# Side-chain changes in a minibinder against a bacterial DUF4325 protein

The surface covered by this 73-residue minibinder consisted of two loop segments and the neighbouring helices of a bacterial DUF4325 domain-containing protein. It offered exposed backbone, a tryptophan, a pair of serines and several charged side chains. All structures and outcomes described here came from computation, and none was measured.

Target sequence: MIIDEINIANDFSDTPGARYKKDGPFSGEEFLEKHLRPKFINGLKENGEILIVLDNVWGYPSSFVSGSFGKLSIEYSSETVLKHLKFKSIDSRTRLEKIIYEINNPTRK

Starting binder sequence: MNVDFSKLSDEELKKYAIITMAYEEEGSEEAVREFEEAKKELAEKLPQFKTDDQLEQVAYLVAKPYFKYVKNR

This is the structural model for those sequences.
Amino acid sequence: MIIDEINIANDFSDTPGARYKKDGPFSGEEFLEKHLRPKFINGLKENGEILIVLDNVWGYPSSFVSGSFGKLSIEYSSETVLKHLKFKSIDSRTRLEKIIYEINNPTRK
Amino acid sequence: MNVDFSKLSDEELKKYAIITMAYEEEGSEEAVREFEEAKKELAEKLPQFKTDDQLEQVAYLVAKPYFKYVKNR
Repeated sequence: MIIDEINIANDFSDTPGARYKKDGPFSGEEFLEKHLRPKFINGLKENGEILIVLDNVWGYPSSFVSGSFGKLSIEYSSETVLKHLKFKSIDSRTRLEKIIYEINNPTRK
Repeated sequence: MNVDFSKLSDEELKKYAIITMAYEEEGSEEAVREFEEAKKELAEKLPQFKTDDQLEQVAYLVAKPYFKYVKNR
């Protein structure tokens, strides 16, 4: 059951940035700390899913994805992350595929 | 990040935008290779940007004016 939502474009940025906060605004690290991890943790606690809406964003740099979803996958495992996150992407299947790939094959940095 | 686009010609900006959009939307082996080469070229033209993460961000900023949003229907 979906218990919460993150609309990245509306709730965070339509121009996601670099991997780390030190490298610029709207980083993967910032998104993870402020939005993704807190809601994901609540999803674990409530045995629920968080809906991640990917649409209306100008692009998802691989460094952003690695610093957010990839890092979360390192912290909790690919299986757990995919069990508690649900994605909506109308405008691009490729973006979703790249994010799912990173969750399954996270870059350790 | 403050990118000085005046260091790039209009033709260069269009070239890098097309390559970055192909990387973002397609992600094929060819698109990835072209994107990696584009980052090397950008590093030469904009030497203040040195890391792969920085060059990726430069490329995405170049592509921003050309990127189209897909709206929910």

The starting binder met the target with two helices. On helix 1, Glu24 lay against target Gly59, hydrogen-bonded to the backbone of target Tyr60 and formed a salt bridge with target Arg95, while the binder's backbone bonded to target Thr94 and Lys98. On helix 3, Asp53 paired with target Arg19, Glu56 hydrogen-bonded to target Ser62 and Ser63, and Gln57 rested on target Gly17 and Ala18. Further along, binder Tyr60 covered target Gly59, Tyr60 and Pro61, and binder Lys64 and Phe67 leaned on target Trp58.

Each trial was made from, and compared with, the best design so far, called the parent.

## Trial 1: p.Tyr23Trp/p.Asn72His

With p.Tyr23Trp/p.Asn72His, predicted binding was weaker. The tryptophan on helix 1 kept the tyrosine's backbone hydrogen bond to target Lys98 and added packing against that lysine. In a binder loop, His72 grazed target Trp58, where the asparagine had made no lasting contact. These small gains did not explain the decline.

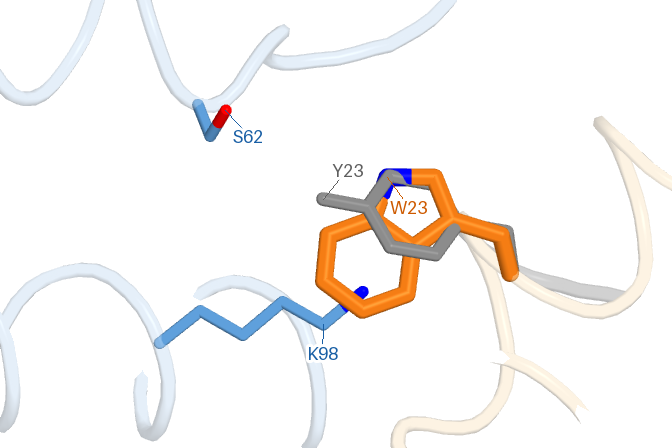
The p.Tyr23Trp change, with the old side chain in gray, the new one in orange, and target Ser62 and Lys98 in blue. In every panel, a dashed line is a polar contact in that particular model; the discussion ignores those that don't recur across predictions.

## Trial 2: p.Pro65Ala

The p.Pro65Ala change gave stronger predicted binding and was carried forward. Neither residue at this helix 3 position touched the target steadily, but the pose shifted, and binder Lys64 gained a salt bridge with target Asp14 and a hydrogen bond to target Thr15. Proline lacks the amide hydrogen used in helical bonding, so alanine may have let the helix settle more favorably.

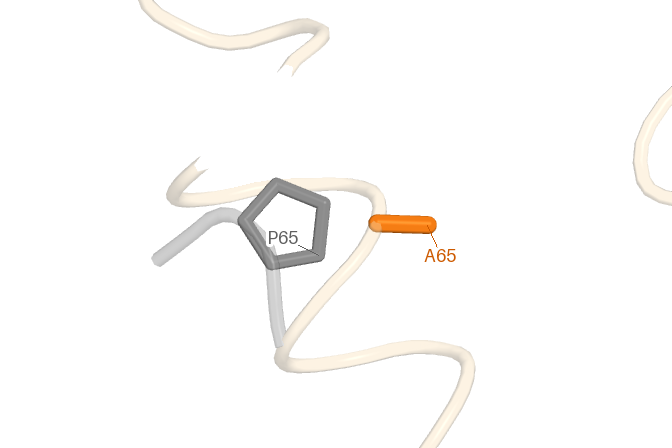
The p.Pro65Ala site, with no target residue near enough to be drawn.

## Trial 3: p.Asp53Met/p.Gln57Val

Predicted binding was weaker after p.Asp53Met/p.Gln57Val, both on helix 3. Met53 still touched target Ser63 but gave up the aspartate's packing and salt bridge with target Arg19. Val57 kept the glutamine's contact with target Gly17 and Ala18 and also reached Pro61. Elsewhere, binder Glu24 and Glu56 lost hydrogen bonds to target Tyr60 and Ser63, respectively. The added nonpolar contact probably could not repay these polar losses.

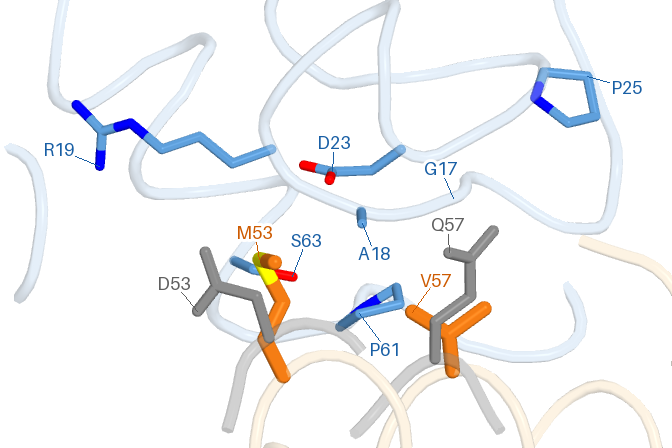
The p.Asp53Met/p.Gln57Val changes among target residues including Gly17, Ala18, Arg19, Pro61 and Ser63.

## Trial 4: p.Glu24Lys/p.Tyr60Phe

The pair p.Glu24Lys/p.Tyr60Phe weakened predicted binding. Lys24 bonded to the backbone of target Val57 and Trp58, but put a positive charge beside target Arg95, the glutamate's former partner. Binder Phe60 lay on target Trp58 and Gly59, leaving target Tyr60 and Pro61. Backbone bonds from helix 1 to target Thr94 and Lys98 were lost, as was the bridge to target Arg19. Charge reversal was a plausible cause, although its effect was not isolated.

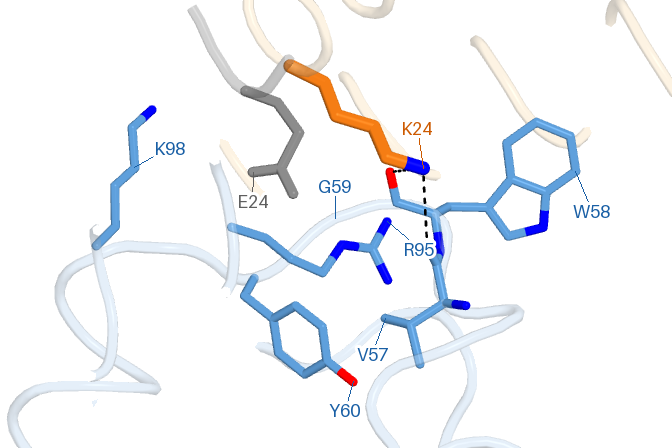
The p.Glu24Lys change beside target Val57, Trp58, Gly59, Tyr60, Arg95 and Lys98.

## Trial 5: p.Met1Tyr

At the binder's amino terminus, p.Met1Tyr led to weaker predicted binding. Methionine had only brushed target Asp23, Gly24 and Pro25, whereas tyrosine bonded to the backbone of the first and rested on the others. Meanwhile, binder Asp53 lost its bridge to target Arg19, and binder Glu24 its bond to the target Tyr60 backbone. The new foothold at the rim seemed to come at the expense of established contacts.

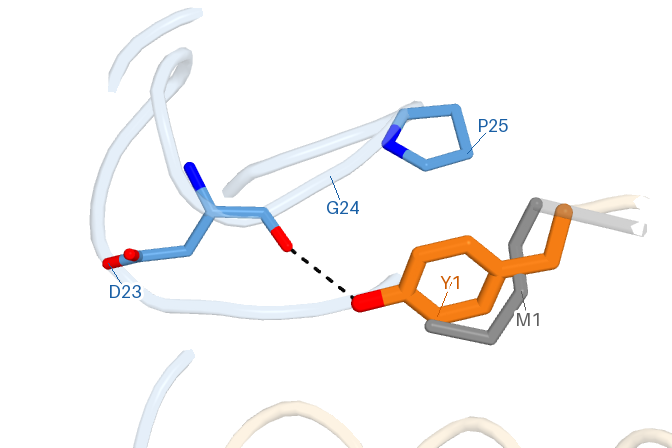
The p.Met1Tyr change near target Asp23, Gly24 and Pro25, with the old binder laid onto the new pose.

## Trial 6: p.Met1His/p.Glu24Met

Predicted binding became far weaker with p.Met1His/p.Glu24Met. The variant could not be placed reliably on the target, so its contacts were unknown. In the parent, Met1 had been marginal, while Glu24 had engaged target Gly59, Tyr60 and Arg95. Loss of that carboxylate was therefore the likelier explanation.

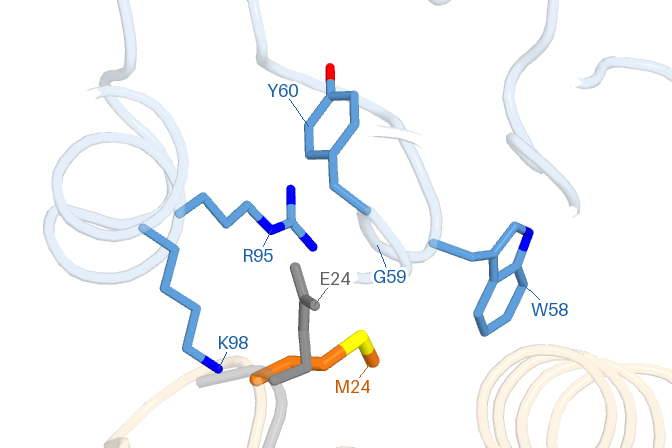
The p.Glu24Met change with target Trp58, Gly59, Tyr60, Arg95 and Lys98.

## Trial 7: p.Lys68Glu

A charge reversal on helix 3, p.Lys68Glu, made predicted binding weaker. Glutamate lay against target Trp58 as lysine had, but brought a negative charge close to target Asp14. Binder Tyr60 also lost its contact with target Tyr60. Repulsion from the aspartate may have unsettled this end of the helix.

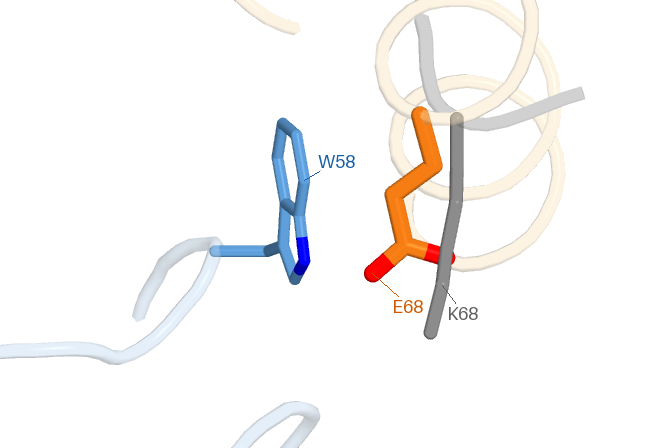
The p.Lys68Glu change next to target Trp58.

## Trial 8: p.Gly27Tyr

After p.Gly27Tyr, predicted binding was essentially unchanged, and the parent was retained. This loop glycine had skimmed target Thr94 and Lys98, and the tyrosine settled against the lysine. Binder Gln57 gained a hydrogen bond to the target Pro25 backbone, but binder Lys64 lost its bond to target Thr15, and the two chains' Tyr60 residues parted. Gains and losses apparently cancelled.

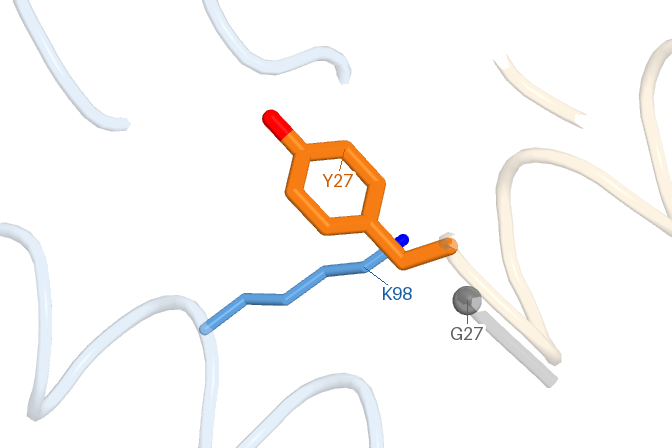
The p.Gly27Tyr change alongside target Lys98.

## Trial 9: p.Glu24Tyr/p.Lys64Val

Much weaker predicted binding followed p.Glu24Tyr/p.Lys64Val, and no dependable pose emerged. The parent's Glu24 had paired with target Arg95, and its Lys64 had engaged target Asp14, Thr15 and Trp58. Neither replacement carried a charge, so both helices presumably lost a salt bridge, though their shares of the damage could not be separated.

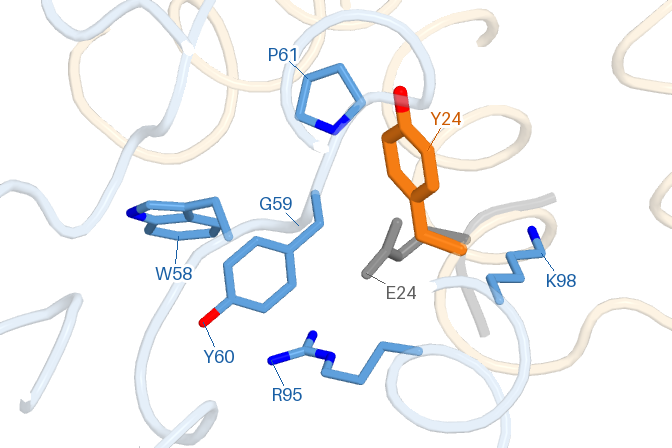
The p.Glu24Tyr change with target Trp58 through Pro61, Arg95 and Lys98.

## Trial 10: p.Glu24Asp/p.Glu26Val

With p.Glu24Asp/p.Glu26Val on helix 1, predicted binding was stronger, and this variant became the parent. Asp24 preserved the glutamate's contacts with target Gly59, Tyr60 and Arg95, and Val26, like its predecessor, only grazed target Thr94. The new feature was a salt bridge from binder Glu25 to target Arg95. The shorter acid may have let its neighbour share the arginine, but the valine could also have contributed.

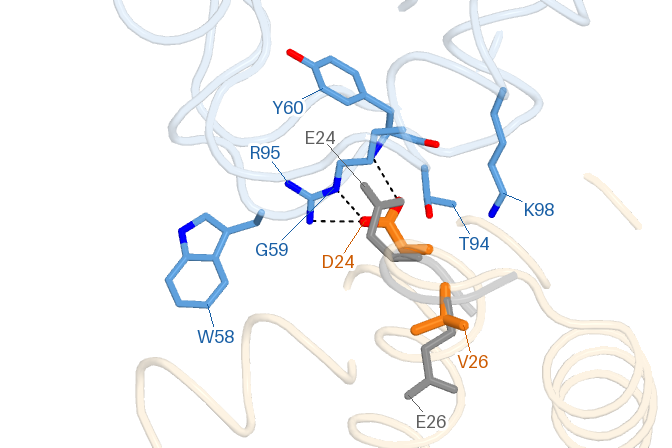
The p.Glu24Asp/p.Glu26Val changes with target residues including Gly59, Tyr60, Thr94 and Arg95.

## Trial 11: p.Ile18Glu/p.Met21Gln

The pair p.Ile18Glu/p.Met21Gln strengthened predicted binding, and both changes were kept. Position 18 of helix 1 made no persistent target contact before or after. Gln21 gave up the methionine's faint touch on target Trp58, and binder Phe67 loosened from the same ring. The contacts did not account for the gain; polar side chains may simply have suited these positions better.

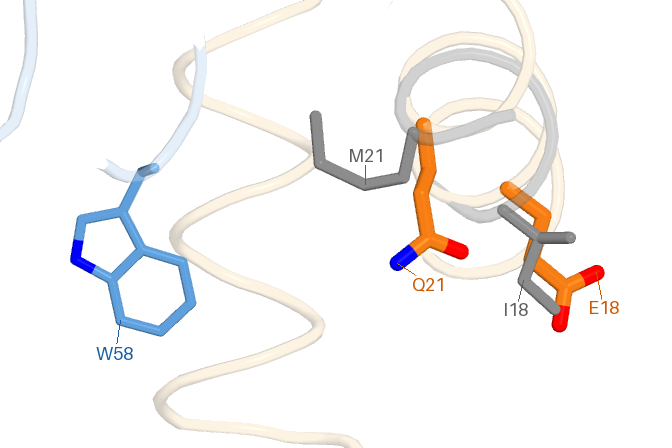
The p.Ile18Glu/p.Met21Gln changes with target Trp58.

## Trial 12: p.Asp24Val/p.Phe67Val

Predicted binding was far weaker for p.Asp24Val/p.Phe67Val, which had no trustworthy placement. The parent's Phe67 had scarcely reached target Trp58, whereas its Asp24 had held target Arg95 and the backbone of target Tyr60. A valine side chain can make neither polar interaction, which pointed to position 24 without proving it responsible.

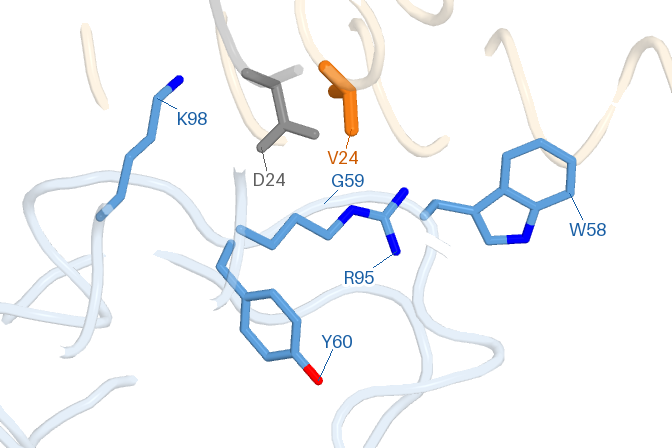
The p.Asp24Val change near target Trp58, Gly59, Tyr60, Arg95 and Lys98.

## Trial 13: p.Glu56Arg

On its own, p.Glu56Arg made predicted binding much weaker and left the pose uncertain. On helix 3, Glu56 had nestled against target Pro61 and Ser62 and hydrogen-bonded to both the backbone and the side chains of target Ser62 and Ser63. Amides and hydroxyls at the start of a helix make a natural site for a carboxylate. Arginine, a longer, positive hydrogen-bond donor, was probably mismatched in both size and chemistry.

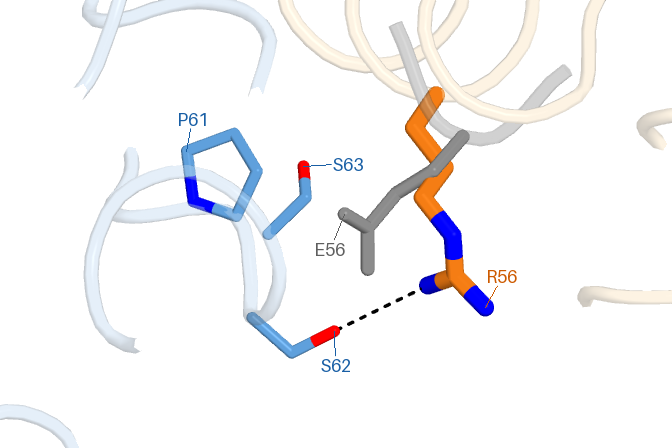
The p.Glu56Arg change beside target Pro61, Ser62 and Ser63.

## Trial 14: p.Glu25Asp/p.Asp53Ser

Shortening two side chains through p.Glu25Asp/p.Asp53Ser left predicted binding far weaker. Binder Asp25 kept the backbone bond to target Thr94 but no longer paired with target Arg95. Binder Ser53 exchanged the salt bridge with target Arg19 for a hydrogen bond to its backbone. New contacts from binder Gln54 and Gln57 to target Asp23 and Pro25 apparently did not compensate for losing charge pairing at both arginines.

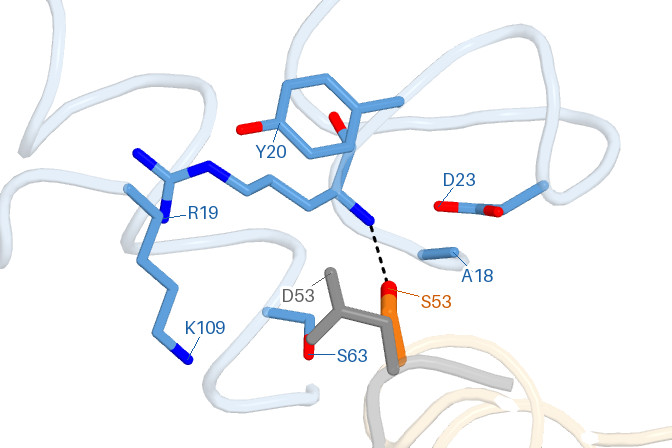
The p.Asp53Ser change among target residues including Ala18, Arg19, Asp23 and Ser63.

## Trial 15: p.Glu56Trp/p.Lys64Glu

For p.Glu56Trp/p.Lys64Glu, predicted binding was much weaker, and the complex could not be modelled with confidence. Tryptophan lacked the carboxylate that had engaged target Ser62 and Ser63. Binder Lys64 had bonded to target Thr15 and lain across target Trp58, and an acid there risked repulsion from target Asp14. Either change could have done harm.

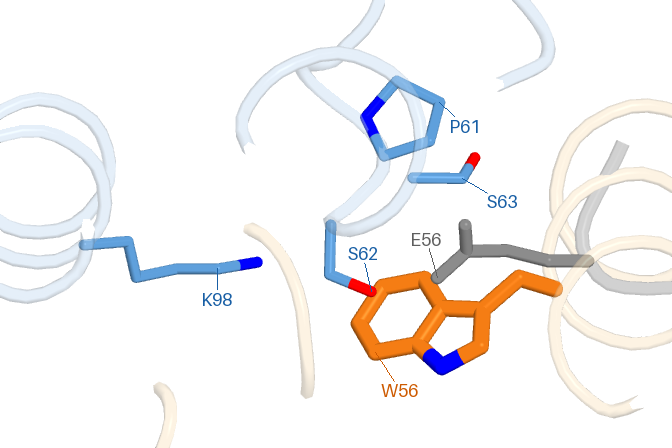
The p.Glu56Trp change with target Pro61, Ser62, Ser63 and Lys98.

## Trial 16: p.Asp24Pro/p.Glu56Lys

The combination p.Asp24Pro/p.Glu56Lys gave far weaker predicted binding, with no credible bound arrangement. It removed both the acid facing target Arg95 and the acid facing target Ser62 and Ser63. Proline may also have distorted helix 1, while lysine offered a positive charge to a site that seemed to prefer a negative one.

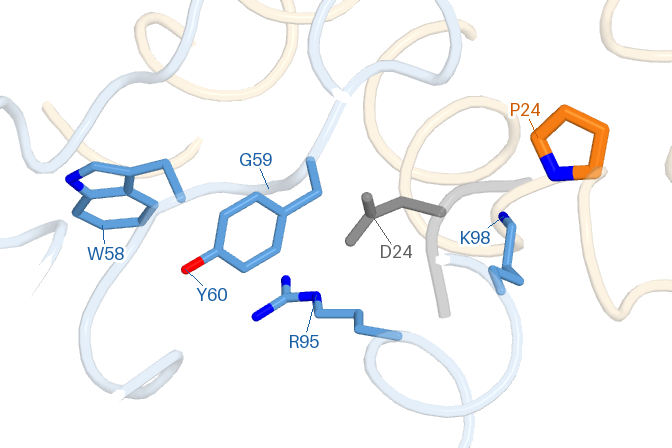
The p.Asp24Pro change near target Trp58, Gly59, Tyr60, Arg95 and Lys98, with the variant laid onto the parent's pose.

## Trial 17: p.Met1Phe/p.Asp24Leu

Predicted binding weakened sharply with p.Met1Phe/p.Asp24Leu, and the binder's position was unresolved. The parent's Met1 had made only glancing contact with target Asp23 and Pro25. Leucine resembles aspartate in shape, but its side chain could not supply the bonds to target Tyr60 and Arg95, so the missing carboxylate was again the main suspect.

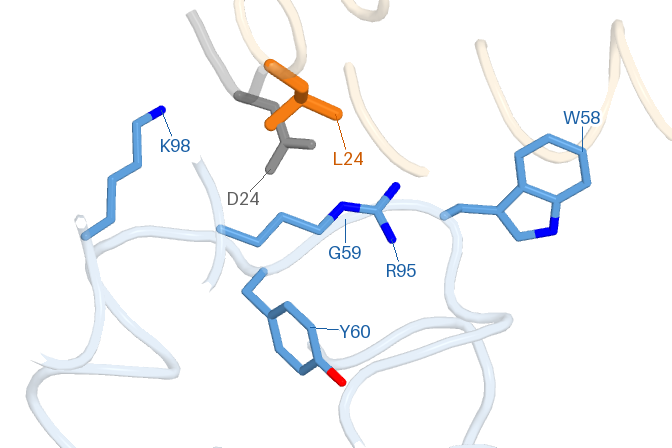
The p.Asp24Leu change beside target Trp58, Gly59, Tyr60, Arg95 and Lys98.

## Trial 18: p.Tyr60Leu/p.Phe67Tyr

On helix 3, p.Tyr60Leu/p.Phe67Tyr produced much weaker predicted binding. Leu60 stayed on target Gly59 and Pro61 and reached Thr15, Pro16 and Trp58, but lost the tyrosine's packing on target Tyr60 and its hydrogen bond to that residue's backbone. Binder Tyr67 sat more firmly on target Trp58 than phenylalanine had. However, binder Glu25 and Asp53 lost their bridges to target Arg95 and Arg19, suggesting that the new packing disturbed the wider fit.

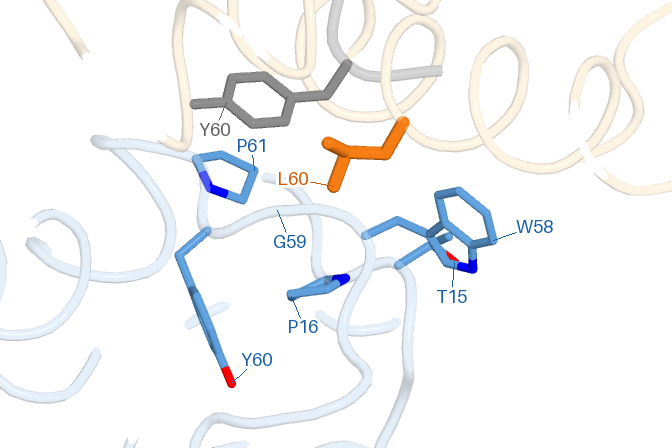
The p.Tyr60Leu change with target Thr15, Pro16 and Trp58 through Pro61.

## The resulting design: p.Ile18Glu/p.Met21Gln/p.Glu24Asp/p.Glu26Val/p.Pro65Ala

The best design came from trial 11 and also carried the changes from trials 2 and 10. Its predicted binding was far stronger than that of the starting binder, and its interface was confidently modelled.

Final binder sequence: MNVDFSKLSDEELKKYAEITQAYDEVGSEEAVREFEEAKKELAEKLPQFKTDDQLEQVAYLVAKAYFKYVKNR

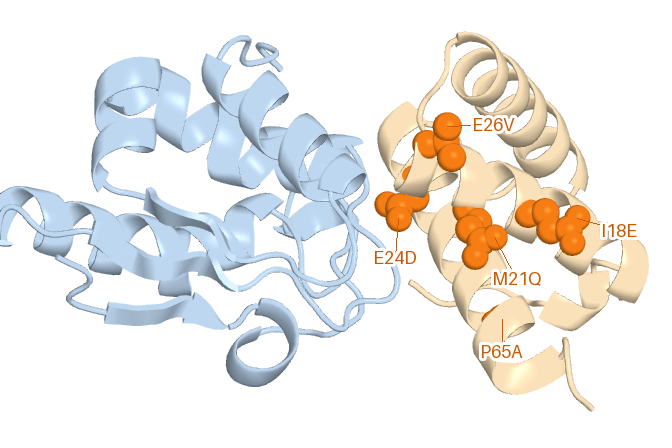
The whole final complex, with the target in pale blue, the binder in pale orange and side chains differing from the start as orange spheres.

## What this target wants from a binder

The predictions favored precisely placed acids. Binder Glu56, facing target Ser62 and Ser63, had the most direct support: every variant replacing it was predicted to bind far more weakly, including one with no other change. At binder position 24, beside target Arg95 and the Tyr60 backbone, aspartate or glutamate served, and every non-acidic replacement fared worse, though always alongside a second change. Binder Glu25 and Asp53 paired with target Arg95 and Arg19, and predicted binding weakened whenever either bridge was lost.

Along the rest of helix 3, the favored design kept Gln57 on target Gly17 and Ala18, a tyrosine at position 60 over target Gly59 through Pro61, and lysines at 64 and 68 against target Trp58. Away from direct contact, the predictions preferred alanine to proline at binder position 65 and, as a pair, polar residues at 18 and 21.

They argued against positive or nonpolar side chains in place of the interface acids, and against negative charge near target Asp14. Larger aromatic residues at the rim brought no predicted benefit, and extra packing did not pay when it came with the loss of the salt bridges to the target's arginines.